Mutations in a Minibinder Against Chloramphenicol Acetyltransferase

The target was chloramphenicol acetyltransferase, met here by a 64-residue minibinder.

Target sequence: MHEIDLDNLPRRKTYDWFNSFNNPTYGLTVKLDVTLLVEHTKKHNESFFINMLYIVVKALNSVDNLRMRFENNKPVLYDEINPAITVMTKNEIFENVRLINKDNYKEFYEMAKGRIDKAKYQDKLNNESYNSTASYNEYYITCLPWTDFISMTHPIPEDKSSQTVPRVCWGKYTENNGKYEISLNITVSHVFVDGYHLSKVFNNVQELLNDTTNVLK

Starting binder sequence: DDDILEDAEEVLRDPQFQGPPAEARKILRHYLEIAQRKAPEATPENRVRYEEAIRRMEALLAAN

Here is the predicted structure of the unmutated complex.
Amino acid sequence: MHEIDLDNLPRRKTYDWFNSFNNPTYGLTVKLDVTLLVEHTKKHNESFFINMLYIVVKALNSVDNLRMRFENNKPVLYDEINPAITVMTKNEIFENVRLINKDNYKEFYEMAKGRIDKAKYQDKLNNESYNSTASYNEYYITCLPWTDFISMTHPIPEDKSSQTVPRVCWGKYTENNGKYEISLNITVSHVFVDGYHLSKVFNNVQELLNDTTNVLK
Amino acid sequence: DDDILEDAEEVLRDPQFQGPPAEARKILRHYLEIAQRKAPEATPENRVRYEEAIRRMEALLAAN
């Protein structure tokens, strides 16, 4: 983690402009081709959610602006960010689960599967401190596997630090003529993230999805 | 490495895993298989912790 030197920030004027907004967040929803990912997960009897999560987090961490946060009114850059996800339990209650980013896919998958399966089994509601934590070294990630949405919004608190945490959601993938598509929404703070950076993340996600065999090994 | 060990130890402390049905046994097997692979590569201190966790998970899985 490093504090950002605002005096030498090339986009300082953009930063200042959007930092004056009450709500500087915006989002994009795009369609992605997940055909290779669906085929991979079925062939290997793996979790689509965990594999998609690994790919999305890898793409997010590849763009510096997506790793920028407010911490105690200070702009900081993290070296890497961890996913914090929601899991639907057997009682139809969401649980928050913190995961650890790992470059090694097998290590990420093993850690994530254990934590997700435990959360689904325990059926405990996390207390408010986990849901509203001061930890901004996270991406807030959820999934709507019941709906092929075309658009969505996220509930975002007024807290300036929380607003800088990217929110991510993907929907139900659908099949048409042997191809599979999914909607992915990413909502970010314009204080740190311009449309250029966000578009680069979406392009990186699709590139990784197109290279599934090499990425998930 | 430490995250798997801590997660396994958390599972072992949780009363919900002390004799539960098939789903809890799957979670115990998941951690047992990983611990058996990781224990030889662990630091000497963590190897002792892994070996104790393995012993306890095996006992829970052997009990019905």
């Amino acid at each position: 983690m490093h504090e950002i030197d605002l005096d030498n920030l090339p986009r300082r004027k953009t930063y200042d402009w959007f930092n004056s907004f009450n709500n500087p967040t915006y989002g994009l929803t795009v369609k992605l081709d997940v055909t290779l990912l669906v085929e991979h997960t079925k062939k290997h009897n793996e979790s689509f959610f965990i594999n998609m999560l690994y790919i999305v987090v890898k793409a997010l961490n590849s763009v510096d602006n997506l790793r920028m946060r407010f911490e105690n009114n200070k702009p900081v850059l993290y070296d890497e960010i961890n996913p914090a996800i929601t899991v639907m339990t057997k009682n139809e209650i969401f649980e928050n689960v913190r995961l650890i980013n790992k470059d090694n896919y097998k290590e990420f998958y093993e850690m994530a599967k254990g934590r997700i399966d435990k959360a689904k089994y325990q059926d405990k509601l996390n207390n408010e401190s986990y849901n509203s934590t001061a930890s901004y070294n996270e991406y807030y990630i959820t999934c709507l596997p019941w709906t092929d949405f075309i658009s969505m919004t996220h509930p975002i608190p007024e807290d300036k630090s929380s607003q800088t945490v990217p929110r991510v959601c993907w929907g139900k993938y659908t099949e048409n003529n042997g191809k599979y598509e999914i909607s992915l929404n990413i909502t970010v703070s314009h204080v740190f993230v311009d449309g250029y950076h966000l578009s680069k993340v979406f392009n990186n996600v699709q590139e990784l999805l197109n290279d599934t065999t090499n990425v998930l090994k | 490495d430490d995250d798997i060990l801590e997660d396994a130890e958390e599972v072992l402390r949780d009363p919900q895993f002390q004799g539960p049905p098939a789903e809890a046994r799957k979670i115990l097997r998941h951690y047992l298989e990983i611990a058996q692979r990781k224990a030889p590569e662990a630091t000497p201190e963590n190897r002792v912790r892994y070996e104790e966790a393995i012993r306890r998970m095996e006992a829970l899985l052997a009990a019905n």

All structures and effects described here were computed, the effects from scores of the modelled interface, and none was measured by experiment.

The first mutant carried H30Y, in the binder's second helix, and was predicted to bind about as well as the starting design, which therefore remained the incumbent. H30 had made a side-chain hydrogen bond to the backbone of the target's E110 and had lain against E110 and K113. Y30 kept that hydrogen bond and rested on K113 and G114. Both side chains are aromatic and polar, which may be why the exchange cost nothing.

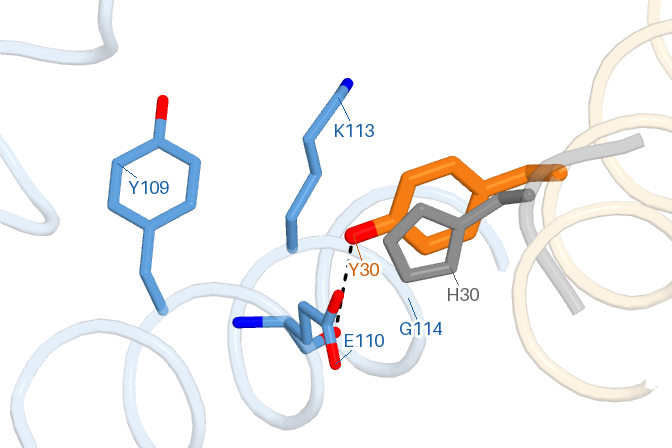
Close-up of H30Y, with the old side chain in gray, the new one in orange and the target's Y109, E110, K113 and G114 in blue. Each close-up shows one of several predicted models, with close polar atoms joined by dashes; the description keeps to bonds found in a majority of the models.

The next mutant combined D7Y, in the first helix, with P20I, in the loop between the helices. It was predicted to bind worse than the incumbent, which was kept. D7 had paired its negative charge with the target's R115, whereas P20 had no steady contact with the target. Neither new side chain could be placed reliably in the model. Loss of the charge pair is a plausible reason for the decline, but this mutant alone could not separate the two mutations.

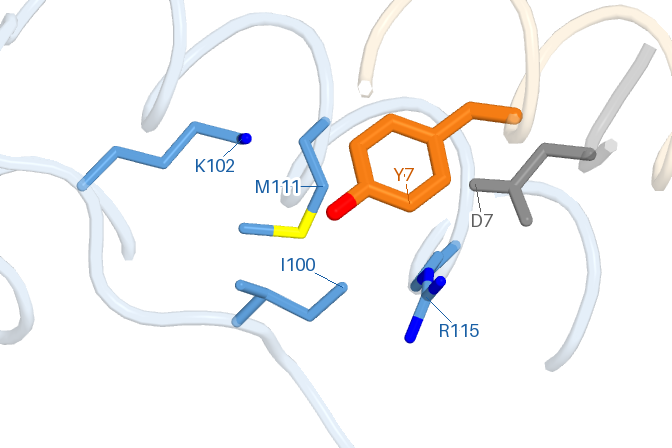
Close-up of D7Y, with the target's I100, K102, M111 and R115.

D3R and E23Q were then introduced together, and the mutant was inferior to the incumbent by the score, so the starting design stayed in place. D3, in the first helix, had touched the target's I100 and formed a salt bridge with K102. E23, in the second helix, had leaned on Y121. The positions of both replacements were uncertain. An arginine at position 3 would bring positive charge towards the positive K102, a likely source of trouble, though the share of E23Q in the loss is unknown.

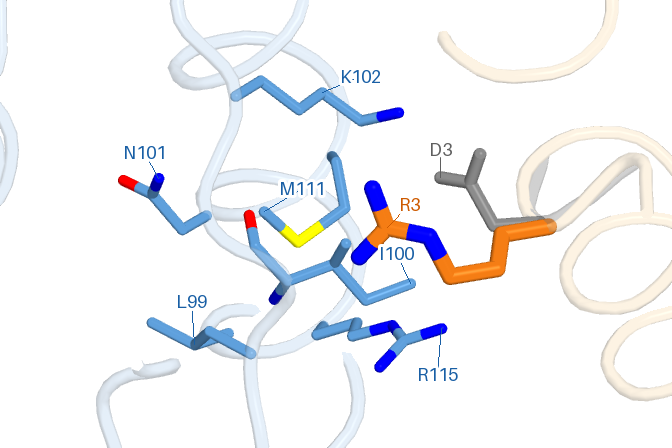
Close-up of D3R laid onto the earlier design's pose, with target residues including I100, K102, M111 and R115.

E10Q, in the first helix, left predicted binding essentially unchanged, and the incumbent was retained. E10 had formed a salt bridge with the target's K118 and packed along it. Glutamine is similar in size but has no charge, and the model gave it no dependable position. The even result suggests that this particular charge pair contributed little to the predicted affinity.

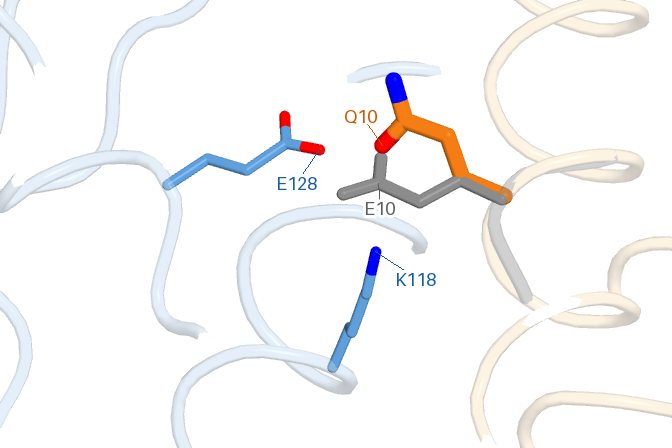
Close-up of E10Q, with the target's K118 and E128.

D7Y was next tested alone. This mutant was predicted to bind worse than the incumbent, which again stayed as it was. With P20 intact, the decline could be assigned to position 7 itself: the aspartate that had paired with the target's R115 was gone, and the tyrosine had no settled place. Tyrosine is bulkier and uncharged, so it could not replace the lost attraction to arginine, which probably explains the result.

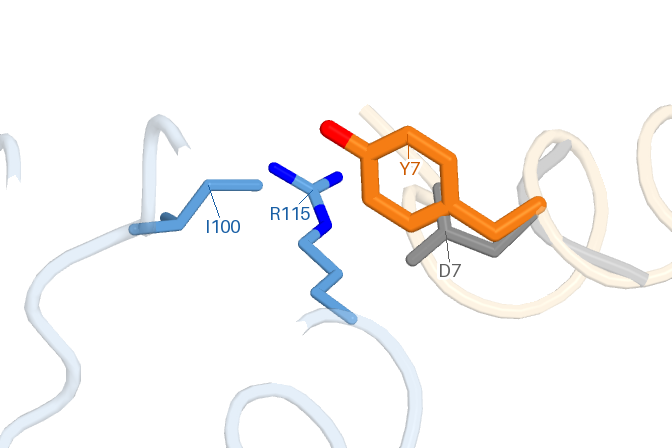
Close-up of D7Y laid onto the earlier design's pose, with the target's I100 and R115.

The mutant with D2S and Q16N matched the incumbent by the score and did not replace it. D2, near the start of the chain, had no steady contact with the target, and neither did S2. Q16, in the loop, had made a hydrogen bond from its own backbone to the target's Y121 and had packed on Q122; N16 made only slight contact with both. Elsewhere, the binder's K38 gained a salt bridge with the target's E107. That gain may have offset the weaker loop contacts.

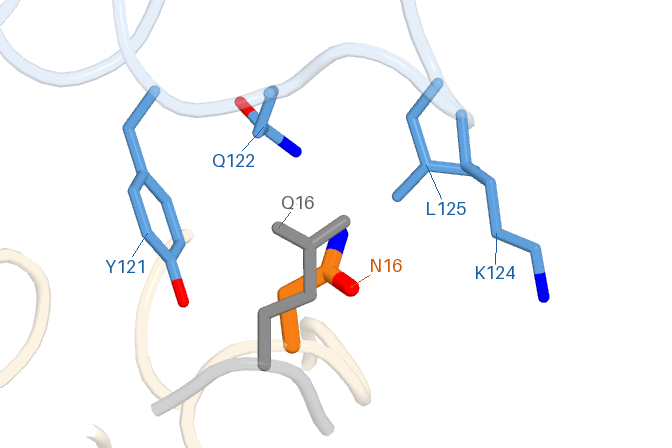
Close-up of Q16N, with the target's Y121, Q122, K124 and L125.

I34F, in the second helix, produced a mutant that was predicted to bind worse, and the incumbent was kept. I34 had packed against the target's E110. Phenylalanine is also hydrophobic but considerably larger, and its position could not be modelled with confidence. The likeliest reading is that the extra bulk was poorly accommodated here.

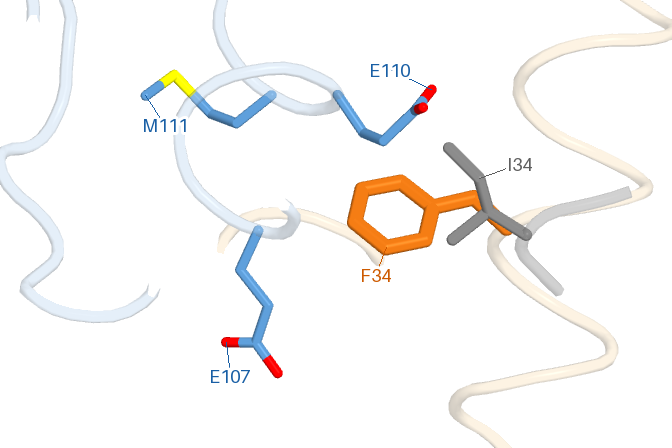
Close-up of I34F, with the target's E107, E110 and M111.

H30F was on a par with the incumbent by the score and was not carried forward. The histidine's hydrogen bond to the backbone of the target's E110 disappeared, since phenylalanine has no polar group to make it. F30 still lay against E110 and K113, and it also reached G114. The broader nonpolar contact may have compensated for the missing hydrogen bond.

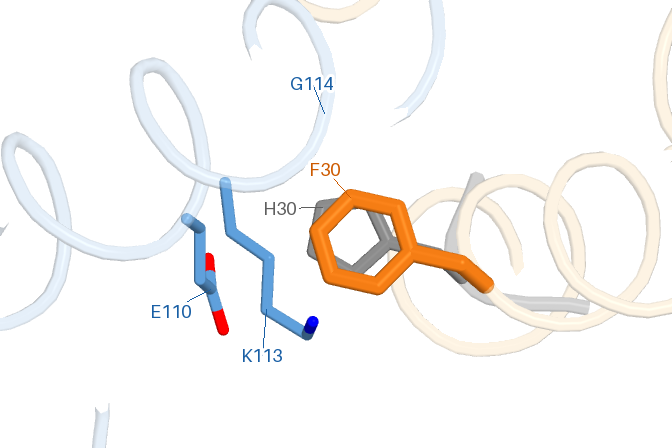
Close-up of H30F, with the target's E110, K113 and G114.

Y31Q, one position along the same helix, was predicted to bind worse than the incumbent, and the starting design was retained. Y31 had rested against the target's G114. The glutamine that replaced it had no well-defined position. It is smaller and lacks an aromatic ring, so the loss of a broad surface beside the glycine probably weakened the predicted interface.

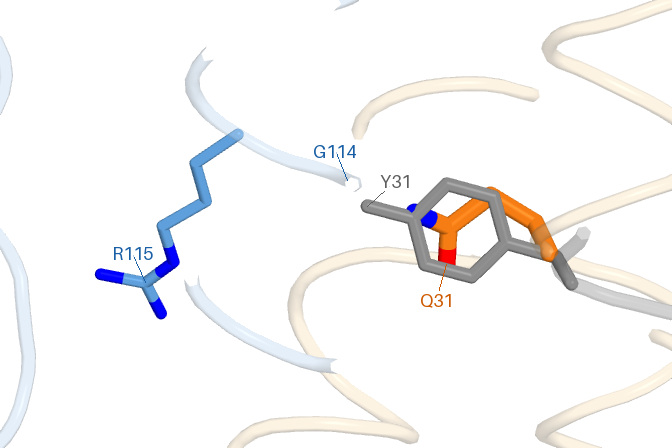
Close-up of Y31Q, with the target's G114 and R115.

Q16L and R37E were combined in the following mutant, whose predicted binding was level with that of the incumbent, so nothing changed. L16 packed on the target's Q122 but lacked the backbone hydrogen bond to Y121 seen with Q16. In the second helix, R37 had formed a salt bridge with the target's E110 while lying near the like-charged K106. E37 reversed this, pairing with K106 and sitting near the like-charged E110. One favorable charge pair had replaced another, which may account for the balance, though the separate effects remain unknown.

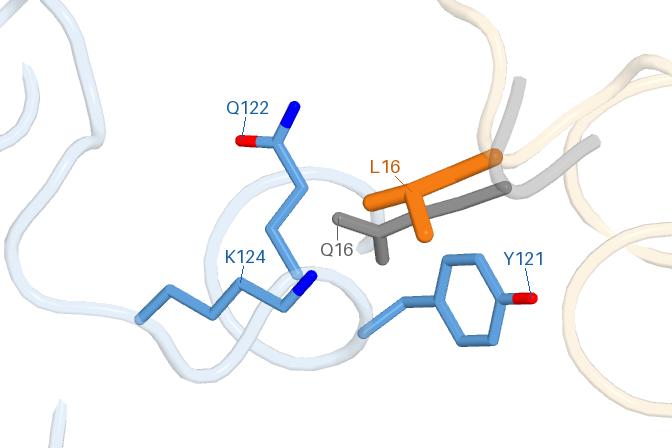
Close-up of Q16L, with the target's Y121, Q122 and K124.

Q16V and H30Y were then made together, and this mutant was predicted to bind far better than the incumbent, whose place it took. V16 packed on the target's Y121 in place of Q16's backbone hydrogen bond and its contact with Q122. Y30 held its side-chain hydrogen bond to the backbone of E110 and touched K113 and G114. Around them, Y31 gained a hydrogen bond to the backbone of G114, F17 moved from Y121 to Q122 while keeping K118, I27 reached K118, and I4 lost M111. H30Y alone had made no difference, so the gain came either from Q16V or from the two acting together; Q16V was not tested by itself.

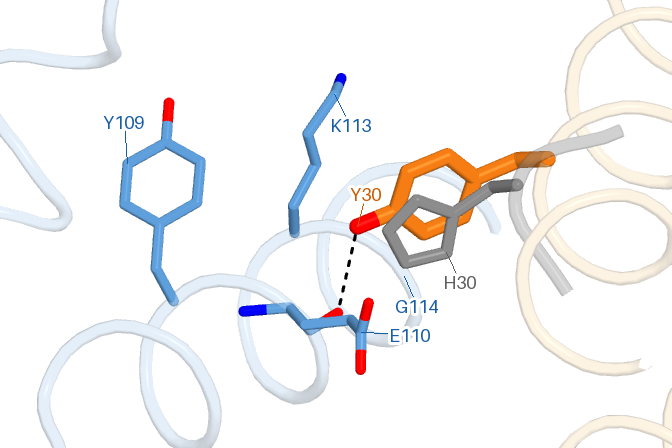
Close-up of H30Y, with the target's Y109, E110, K113 and G114.

V16L was tried on this new incumbent and was inferior by the score, so V16 was kept. The leucine packed on the target's Q122 instead of Y121. F17 returned to Y121 but gave up K118 and Q122, and I27 also lost K118. Both side chains are hydrophobic, so the difference may lie in leucine's greater length, which could have disturbed the neighboring contacts.

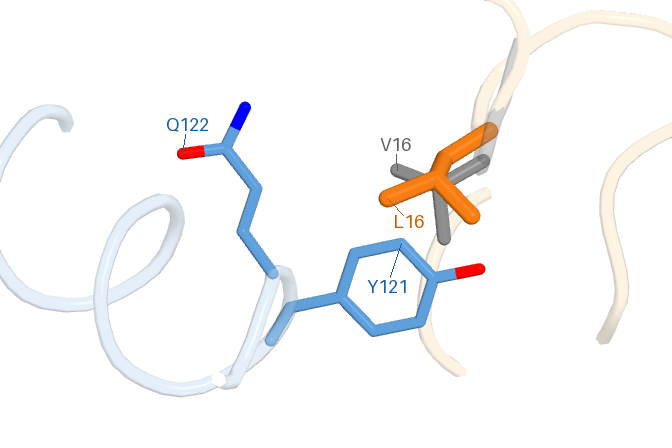
Close-up of V16L, with the target's Y121 and Q122.

P21E, in the loop just before the second helix, gave a mutant that was far superior to the incumbent by the score and replaced it. P21 had made no steady contact with the target, and E21 only grazed Y121. Other contacts appeared at a distance: I4 on M111, V11 on K118 and F17 on Y121. The direct contact is too slight to explain so large a gain. Proline restricts the backbone and glutamate does not, so a small adjustment of the binder is possible, but this remains a conjecture.

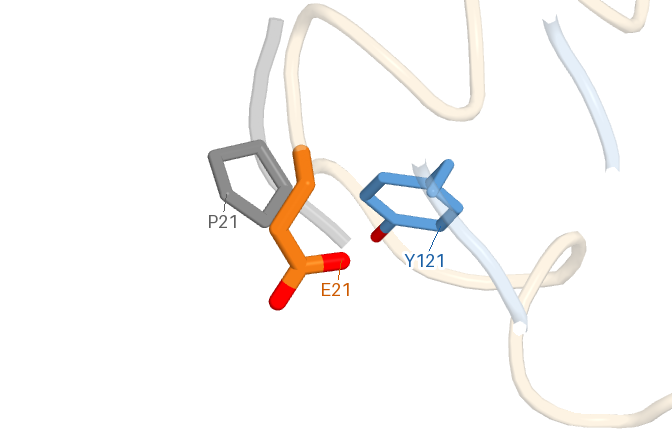
Close-up of P21E, with the target's Y121.

V16L was repeated with E21 present, and this time the mutant was predicted to bind about as well as the incumbent, which was kept. L16 packed on both Y121 and Q122 of the target. In exchange, V11 lost its contact with K118, and Y31 lost its hydrogen bond to the backbone of G114. Leucine's added reach may have been balanced by these losses; its effect evidently depended on the surrounding design.

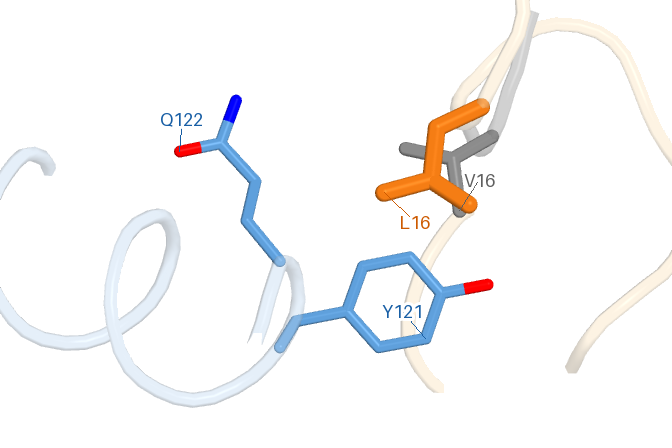
Close-up of V16L in the design carrying E21, with the target's Y121 and Q122.

D1S and V11I together also left predicted binding much the same, and the incumbent stood. Neither D1 nor S1 had steady contact with the target. In the first helix, I11 packed on K118 as V11 had, while I4 lost its contact with M111. Valine and isoleucine are similar hydrophobic side chains, which fits the small effect.

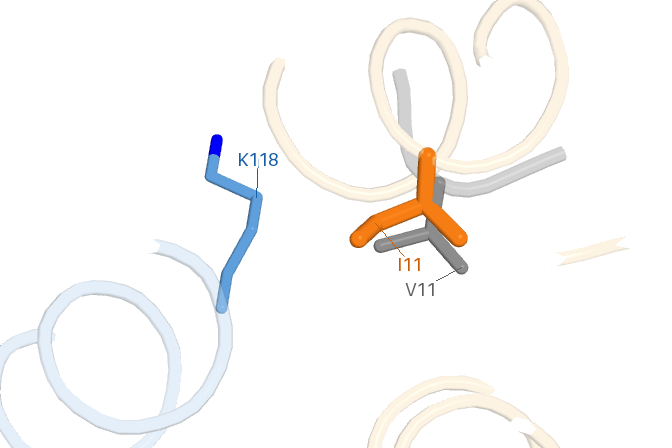
Close-up of V11I, with the target's K118.

The best design overall was therefore the one carrying Q16V, H30Y and P21E, predicted to bind far better than the starting design.

Best binder sequence: DDDILEDAEEVLRDPVFQGPEAEARKILRYYLEIAQRKAPEATPENRVRYEEAIRRMEALLAAN

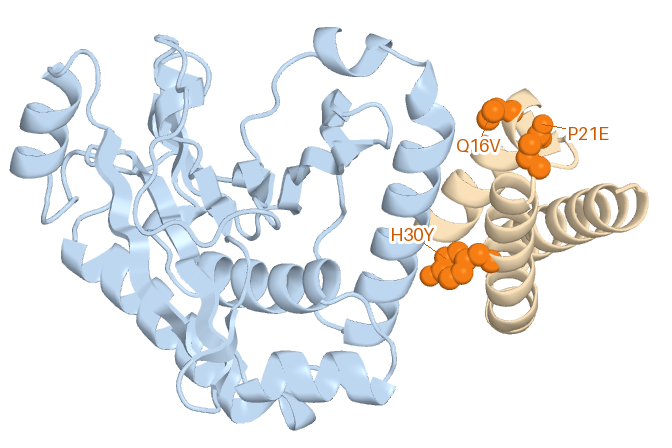
The whole complex, with the target in pale blue, the binder in pale orange and the side chains that differ from the starting design as orange spheres.

For this target, the predictions favor a binder that meets a positively charged helical surface with acids in its first helix. D7, facing R115, is the clearest case, because tyrosine there was worse even alone. D3, beside K102, probably matters too, but its replacement was tested only alongside E23Q. Not every charge pair counts equally: E10 could lose its charge without a predicted cost.

In the second helix, Y31 should remain aromatic rather than become glutamine, and I34 should not be enlarged to phenylalanine. Position 30 accepted histidine, tyrosine or phenylalanine, so an aromatic ring seems sufficient there, with or without the hydrogen bond to E110. Position 37 tolerated a reversal of charge, though only in company with Q16L.

In the loop, valine at position 16 is a sound choice beside Y121, with the caution that its benefit appeared together with H30Y and that leucine became equivalent once E21 was present. Glutamate is strongly favored over proline at position 21, for reasons the contacts do not show. The main things to avoid are losing the acid opposite R115, adding bulk at position 34 and giving up the aromatic ring beside G114.